Scientist: The target is a DUF5615 domain-containing protein: MKFVADENLDRQVVERLRGDGHVVWYVAEMAPGVSDQDVLNLANHEQAVLVTADKDFGELVFRQHLLSPGVILLRLTELLPTVKAEVLARAITGHMKEMAGNFVVVSHRAIRIRQSRT

The starting binder is an antibody Fv: VH: QVQLVESGGGVVRPGRSLRLSCAASGFTGDLAAENWVRQAPGKGLEWVAYIYLGELFKYYRDSVKGRFTISRDDSKNTLYLQMNSLRTEDTAVYYCARGGLIVETDEGATIDPEVWGLGTTVTVSS VL: DIVMTQSPLSLSVTPGEPASISCRSSQSLDEFDGSILLDWYLQKPGHSPQLLIYLVSYRASGVPDRFSGSGSGTEYTLKISRVEAEDVGVYYCMQSTELPFTFGQGTKLEIK

Predicted complex (target, then binder):
Amino acid sequence: MKFVADENLDRQVVERLRGDGHVVWYVAEMAPGVSDQDVLNLANHEQAVLVTADKDFGELVFRQHLLSPGVILLRLTELLPTVKAEVLARAITGHMKEMAGNFVVVSHRAIRIRQSRT
Amino acid sequence: QVQLVESGGGVVRPGRSLRLSCAASGFTGDLAAENWVRQAPGKGLEWVAYIYLGELFKYYRDSVKGRFTISRDDSKNTLYLQMNSLRTEDTAVYYCARGGLIVETDEGATIDPEVWGLGTTVTVSS
Amino acid sequence: DIVMTQSPLSLSVTPGEPASISCRSSQSLDEFDGSILLDWYLQKPGHSPQLLIYLVSYRASGVPDRFSGSGSGTEYTLKISRVEAEDVGVYYCMQSTELPFTFGQGTKLEIK
């Protein structure tokens, strides 16, 4: 799959996704001054899913239909970065088909998939 | 079909050790969390320890932290609880439990089968 | 730790009559995404616990529709619309919102 990882995401999560064969654009590796709009433009052009730990940003992007490939929100802040990476990797392997185009919240007990209102 | 079978319970004196095993048969879901839960005679349920994603994440209730170690052997599909420095208050039936990952959508929710073993009895007395 | 407090601790019910069990948490179990990781378990005499209700109100597979759950914040309720003999046992609420996971004390349901 293709992903855009928000700057709030741990580097270990990005490295795991790349190691599993996914294409990942990581905002923290981009030049200073890259805007949220620039990131969204890239993600839409590449048909990449946004991965973020920022609840408000993730909900805004999904609710306003700013990114057609969908959003994955990680709610794993109390976990070690390598544990977060493993949780996300397993969720993708198990549920990749259901994630496309949706708002997905990943936690250690539950995967919540909010489908488009339309 | 998944089944869980605990073993390794027994009667021991305070300060001794026991190792509980929980053997799983059949295949389980990808994101299976595994737990030890205990029940003292005539008492309620008490969560003891949690292991997630093989051995990447382990968590213990405060009263057993430093004395108990949860682990698993993926090759044997077996969960363990090493119990050291046992106390009389550790006397209980010990259950292993696995699964229960929830997938919730706007249309409803599903849950992976949650499986509990039959329990193994640990008695700590002088 | 989140303390889960059940009431009543014991309940004696005539067959065919309703039953209600409440569970109070020491802090809100609400998640920002609307999920509430609050479960109900039944432990029948001589058996392991079995999941009855998850996410406050969803029945586990094979659970009769006479069982229902509701609540939010710090207050949760399990209802049995018509108690049957097979419903005898101890009911526990459990939160898995944060570690350590915690159970209520249990509510023993008996038939009059």

How does it sit?

Colleague: Heavy-chain loop CDR-H3 pairs backbone to backbone with the target's Arg109, Ile111 and Ile113, while CDR-H2 rests against the helix carrying Glu86 and Val87. Acidic light-chain residues meet Arg75, Arg109 and Arg112.

H: and L: mark the binder's heavy and light chains, each numbered sequentially; unprefixed residues are the target's. Every structure and binding change here is computed, with none confirmed by measurement. Each step modifies the template, the best design so far.

Scientist: The first step changes L:phenylalanine 32 to proline and L:aspartate 39 to isoleucine. The ring touches Lys55, Leu73 and Arg75, and the acid pairs with Arg109. Is predicted binding diminished?

Colleague: Yes, diminished. No reliable pose emerges. Losing either the aromatic packing or the salt bridge could be responsible.

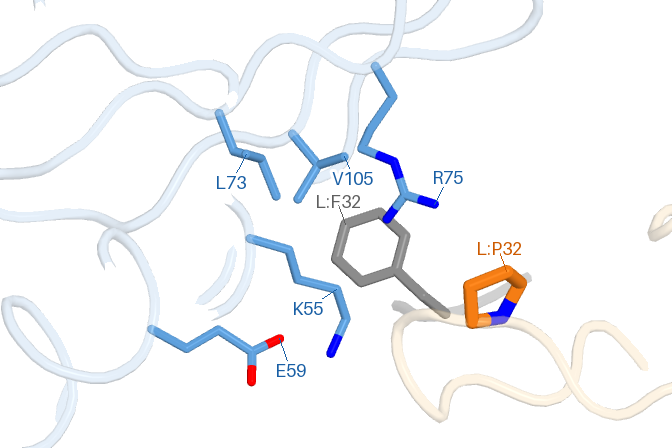
L:phenylalanine 32 to proline near Lys55, Leu73 and Arg75, with the old side chain gray, the new orange and target residues blue. Throughout, dashed lines are the polar contacts of just the one model drawn; the discussion ignores those that don't recur across predictions.

Scientist: H:Leu53 contacts Glu86, Val87 and Arg90, while L:Ser35 grazes Arg112. Does changing H:leucine 53 to isoleucine and L:serine 35 to aspartate make the modelled binder stickier?

Colleague: No, it is predicted to be less sticky. Its placement is uncertain, so contacts cannot explain why.

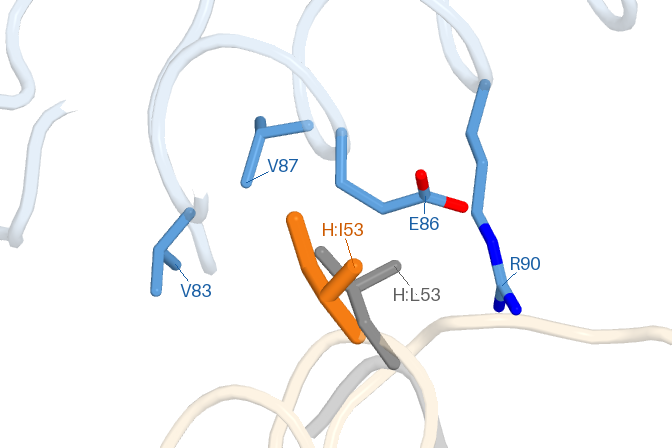
H:leucine 53 to isoleucine, overlaid beside Glu86, Val87 and Arg90.

Scientist: L:Glu31 forms a salt bridge with Arg75, and L:Leu37 brushes Ala110. Is predicted binding preserved, improved or reduced following L:glutamate 31 to aspartate with L:leucine 37 to phenylalanine?

Colleague: Reduced. The shorter acid or bulkier ring may fit poorly in this combination, but without a dependable pose that is conjecture.

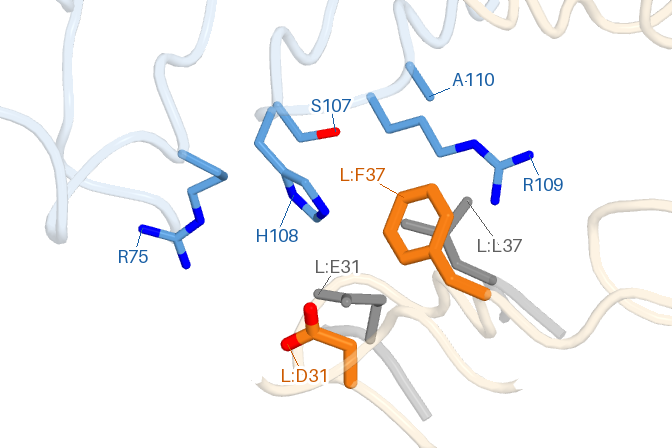
L:leucine 37 to phenylalanine and L:glutamate 31 to aspartate, near Arg75, Arg109 and Ala110.

Scientist: Consider H:tyrosine 52 to tryptophan with L:glutamate 31 to aspartate. The tyrosine lies against Val87, and the glutamate pairs with Arg75. Does this raise, lower or preserve predicted binding?

Colleague: It raises it greatly, and both substitutions enter the template. H:Trp52 touches Leu76 and His108 as well as Val87, so its broader ring probably covers this largely nonpolar patch better. L:Asp31 bridges to both Arg75 and Arg112, though it lies near the similarly charged Glu59. Since the aspartate also appears in the previous step, it is tempting to credit the tryptophan, but neither is tested alone.

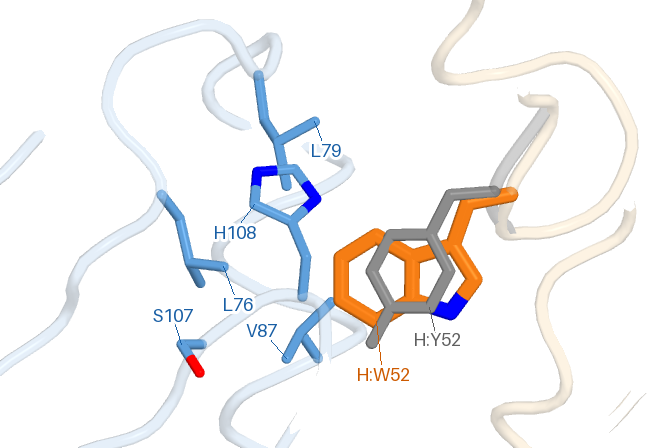
H:tyrosine 52 to tryptophan, overlaid beside Leu76, Val87 and His108.

Scientist: L:Ser35 now rests against Arg112. Is L:serine 35 to tyrosine predicted to be an improvement on the template?

Colleague: No, a large step backward. There is no trustworthy pose, but a snug site for serine plausibly lacks room for a ring.

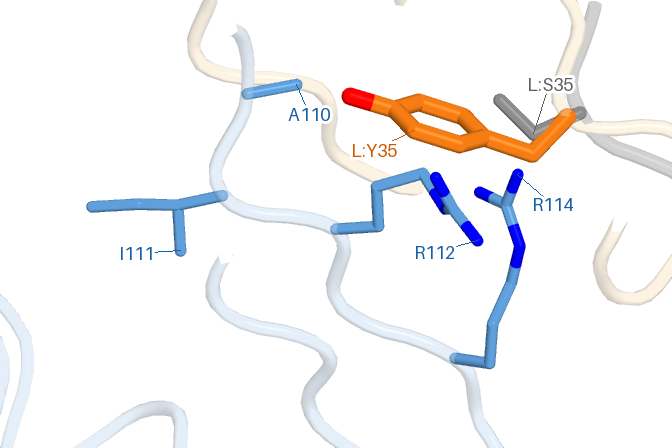
L:serine 35 to tyrosine, overlaid near Ala110, Arg112 and Arg114.

Scientist: Next come H:leucine 53 to valine and H:glycine 99 to isoleucine. The leucine now touches Val87, and the glycine has no consistent target contact. Would this be a stronger or weaker candidate for binding?

Colleague: Stronger, the prediction suggests, and both are carried forward. H:Val53 meets Glu86, and H:Ile99 lies against Arg109. Isoleucine may fill space that glycine leaves empty, while compact valine may suit the helix surface. Their contributions cannot be separated.

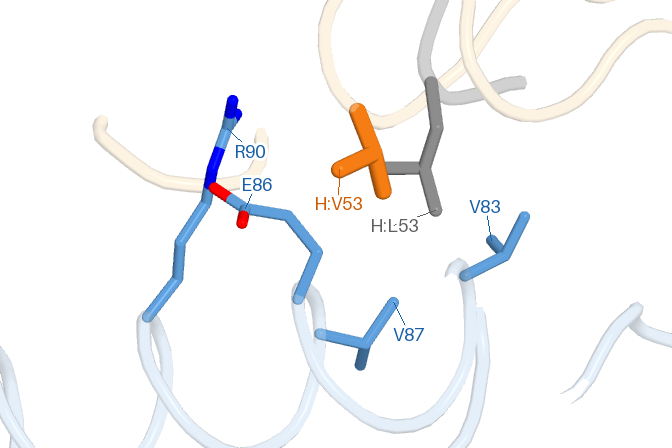
H:leucine 53 to valine beside Val83, Glu86 and Val87.

Scientist: H:Ile102 makes backbone hydrogen bonds with Arg109 and Ile111 and nestles against Arg109 and Ala110. Is predicted binding diminished by H:isoleucine 102 to glutamate?

Colleague: Yes, sharply. The backbone bonds survive and a salt bridge to Arg109 appears, but the packing goes, as does a bridge between H:Asp106 and Arg114. Nonpolar contact seems worth more here than another charge pair, perhaps because stripping water from a carboxylate is costly.

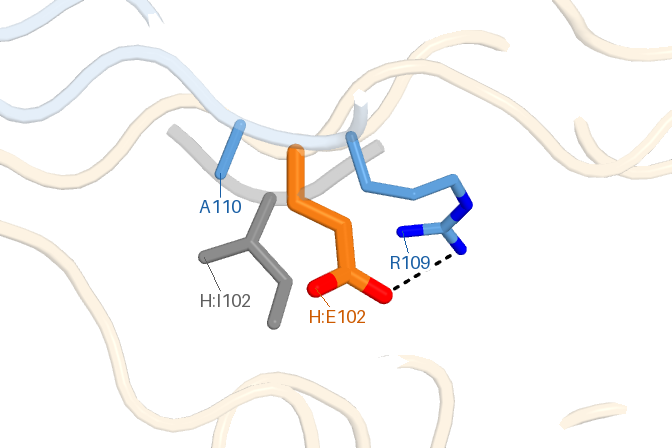
H:isoleucine 102 to glutamate beside Arg109 and Ala110.

Scientist: H:Glu104 pairs with the backbone of Ile111 and Ile113 and touches Arg112, while H:Asp106 bonds to the Gln115 backbone. Both form salt bridges with Arg114. Does changing H:glutamate 104 to arginine and H:aspartate 106 to arginine make the modelled binder stickier?

Colleague: No, far less sticky by prediction. H:Arg104 keeps the backbone pairing and H:Arg106 bonds to Gln115, but both salt bridges vanish. Positive charges probably suit this arginine-rich strand poorly.

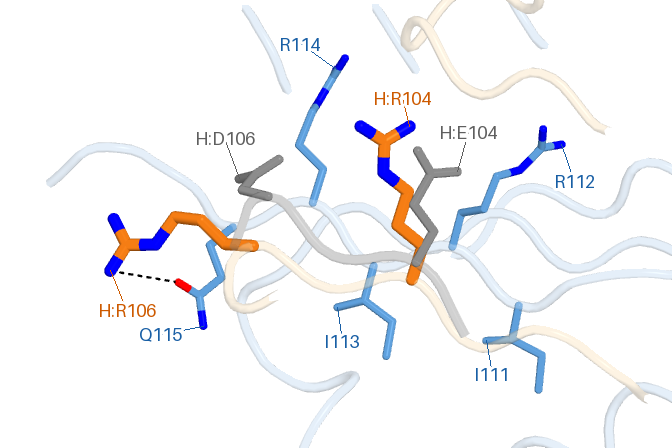
H:glutamate 104 to arginine and H:aspartate 106 to arginine, near Arg112, Arg114 and Gln115.

Scientist: H:Leu101 lies along Arg109, Ala110 and Ile111. Is predicted binding preserved, improved or reduced following H:leucine 101 to phenylalanine?

Colleague: Improved, so it joins the template. H:Phe101 keeps those neighbours and adds His108. The gain belongs to this single substitution, probably because a flat ring covers more of the surface.

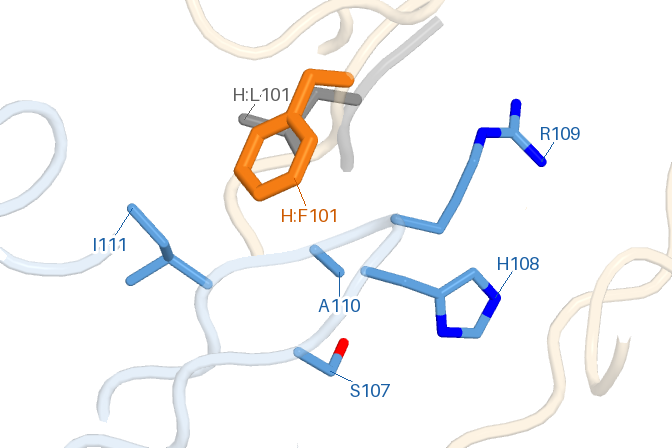
H:leucine 101 to phenylalanine beside His108, Arg109, Ala110 and Ile111.

Scientist: Consider H:glycine 100 to isoleucine with L:aspartate 39 to tyrosine. Both old residues hold Arg109, through a backbone hydrogen bond and a salt bridge respectively. Does this raise, lower or preserve predicted binding?

Colleague: It lowers it greatly, leaving no convincing pose. The added bulk may crowd Arg109, and tyrosine cannot replace the negative charge.

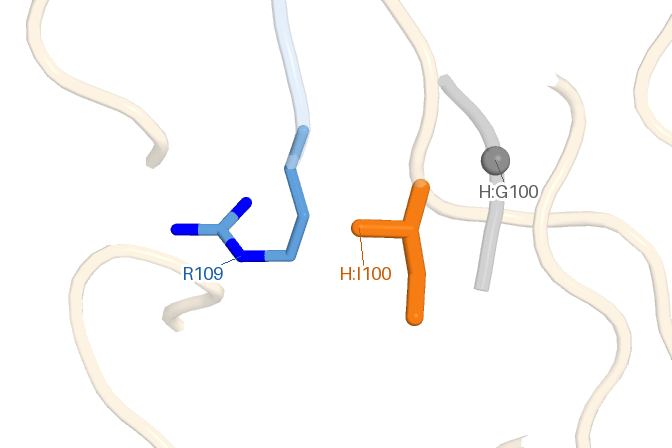
H:glycine 100 to isoleucine beside Arg109.

Scientist: Now take H:phenylalanine 101 to leucine with L:phenylalanine 101 to asparagine. The heavy-chain ring spans His108 to Ile111, and the light-chain ring also touches His108. Is this predicted to improve on the template?

Colleague: No, a step backward. H:Leu101 loses His108, and L:Asn101 hardly reaches it. Undoing the earlier heavy-chain gain could account for the decline, so the asparagine's share is unclear.

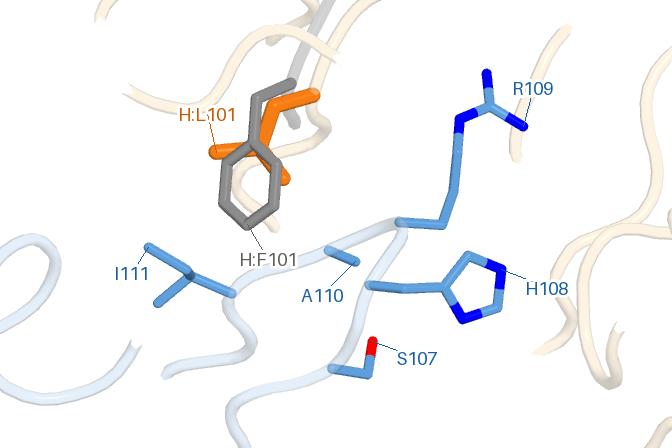
H:phenylalanine 101 to leucine near His108, Arg109 and Ile111.

Scientist: L:Phe32 now sits among Lys55, Glu59, Leu73, Arg75, Phe103 and Val105, and L:Asp39 still pairs with Arg109. Would L:phenylalanine 32 to histidine with L:aspartate 39 to serine give a stronger or weaker candidate?

Colleague: Weaker, it seems from the prediction. L:His32 gives up that packing and makes a backbone hydrogen bond to Arg112, while L:Ser39 only skims Arg109. The vacated patch, the missing salt bridge or both may be responsible.

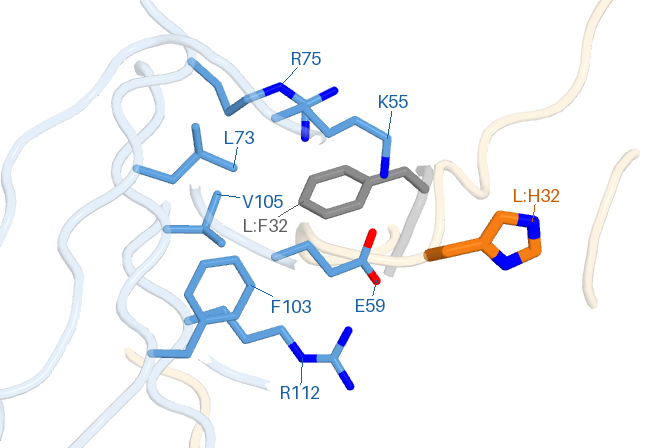
L:phenylalanine 32 to histidine among Leu73, Phe103, Val105 and Arg112.

Scientist: H:Val103 leans on His95. Is predicted binding diminished by H:valine 103 to lysine?

Colleague: No, it is about the same, and the template keeps valine. H:Lys103 retains His95, touches Ile111 and forms a salt bridge with Glu98. The cost of ordering and desolvating a long, charged side chain may cancel those gains.

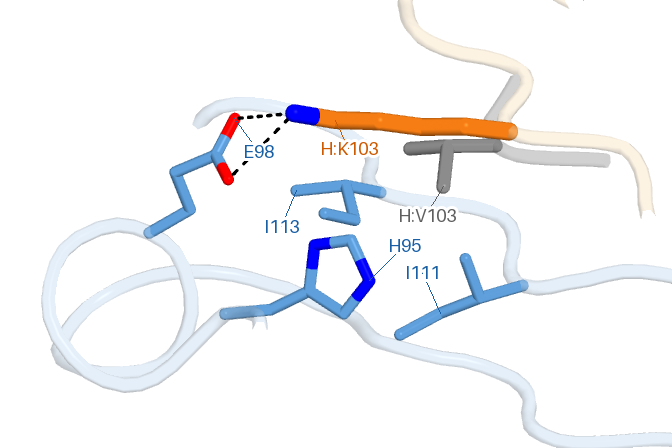
H:valine 103 to lysine near His95, Glu98 and Ile111.

Scientist: H:Leu31 contacts Val87, Arg90 and Ala91, while H:Trp52 covers Leu76, Leu79, Val87 and His108. Does changing H:leucine 31 to tyrosine and H:tryptophan 52 to isoleucine make the modelled binder stickier?

Colleague: No, it is expected to be less sticky. H:Tyr31 keeps only Arg90, adding a backbone hydrogen bond, and H:Ile52 just grazes Val83. Lost nonpolar coverage is the likely cause, though neither substitution is isolated.

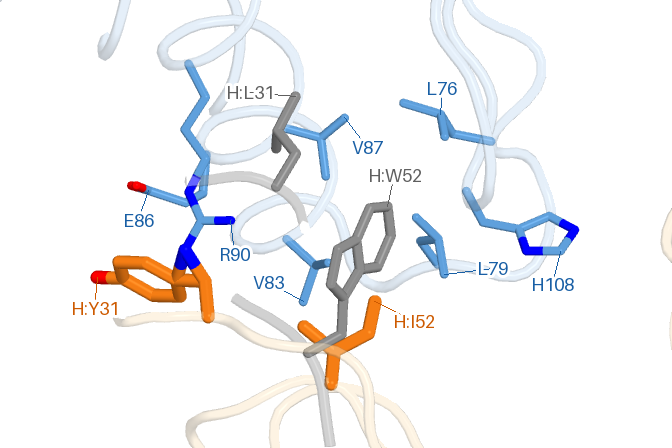
H:tryptophan 52 to isoleucine and H:leucine 31 to tyrosine, near Leu76, Val83, Val87 and Arg90.

Scientist: Which design comes out best overall?

Colleague: The one carrying H:Trp52, H:Val53, H:Ile99, H:Phe101 and L:Asp31: VH: QVQLVESGGGVVRPGRSLRLSCAASGFTGDLAAENWVRQAPGKGLEWVAYIWVGELFKYYRDSVKGRFTISRDDSKNTLYLQMNSLRTEDTAVYYCARIGFIVETDEGATIDPEVWGLGTTVTVSS VL: DIVMTQSPLSLSVTPGEPASISCRSSQSLDDFDGSILLDWYLQKPGHSPQLLIYLVSYRASGVPDRFSGSGSGTEYTLKISRVEAEDVGVYYCMQSTELPFTFGQGTKLEIK

It is predicted to bind far better than the start, with a confidently modelled interface.

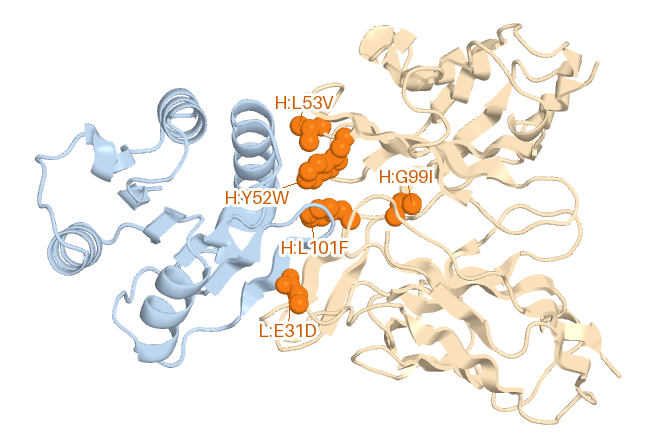
The whole final complex, with the target pale blue, the binder pale orange and side chains that differ from the start as orange spheres.

Scientist: What does this target want from a binder?

Colleague: The predictions favor a CDR-H3 paired along the backbone from Arg109 to Ile113, with an aromatic ring at H:101 and a nonpolar side chain at H:102. They also favor a small residue at L:35. Single substitutions support those three side-chain choices, and show that H:103 accepts valine or lysine.

Paired substitutions suggest the rest: broad rings at H:52 and L:32 over the nonpolar patches, aliphatic residues at H:31, H:53 and H:99, and glycine at H:100. Acids are favored near the target's arginines, at L:31, L:39, H:104 and H:106.

The predictions argue against making H:104 and H:106 both positive, crowding L:35 or the surroundings of H:100 and L:39, and trading close nonpolar packing for an extra salt bridge.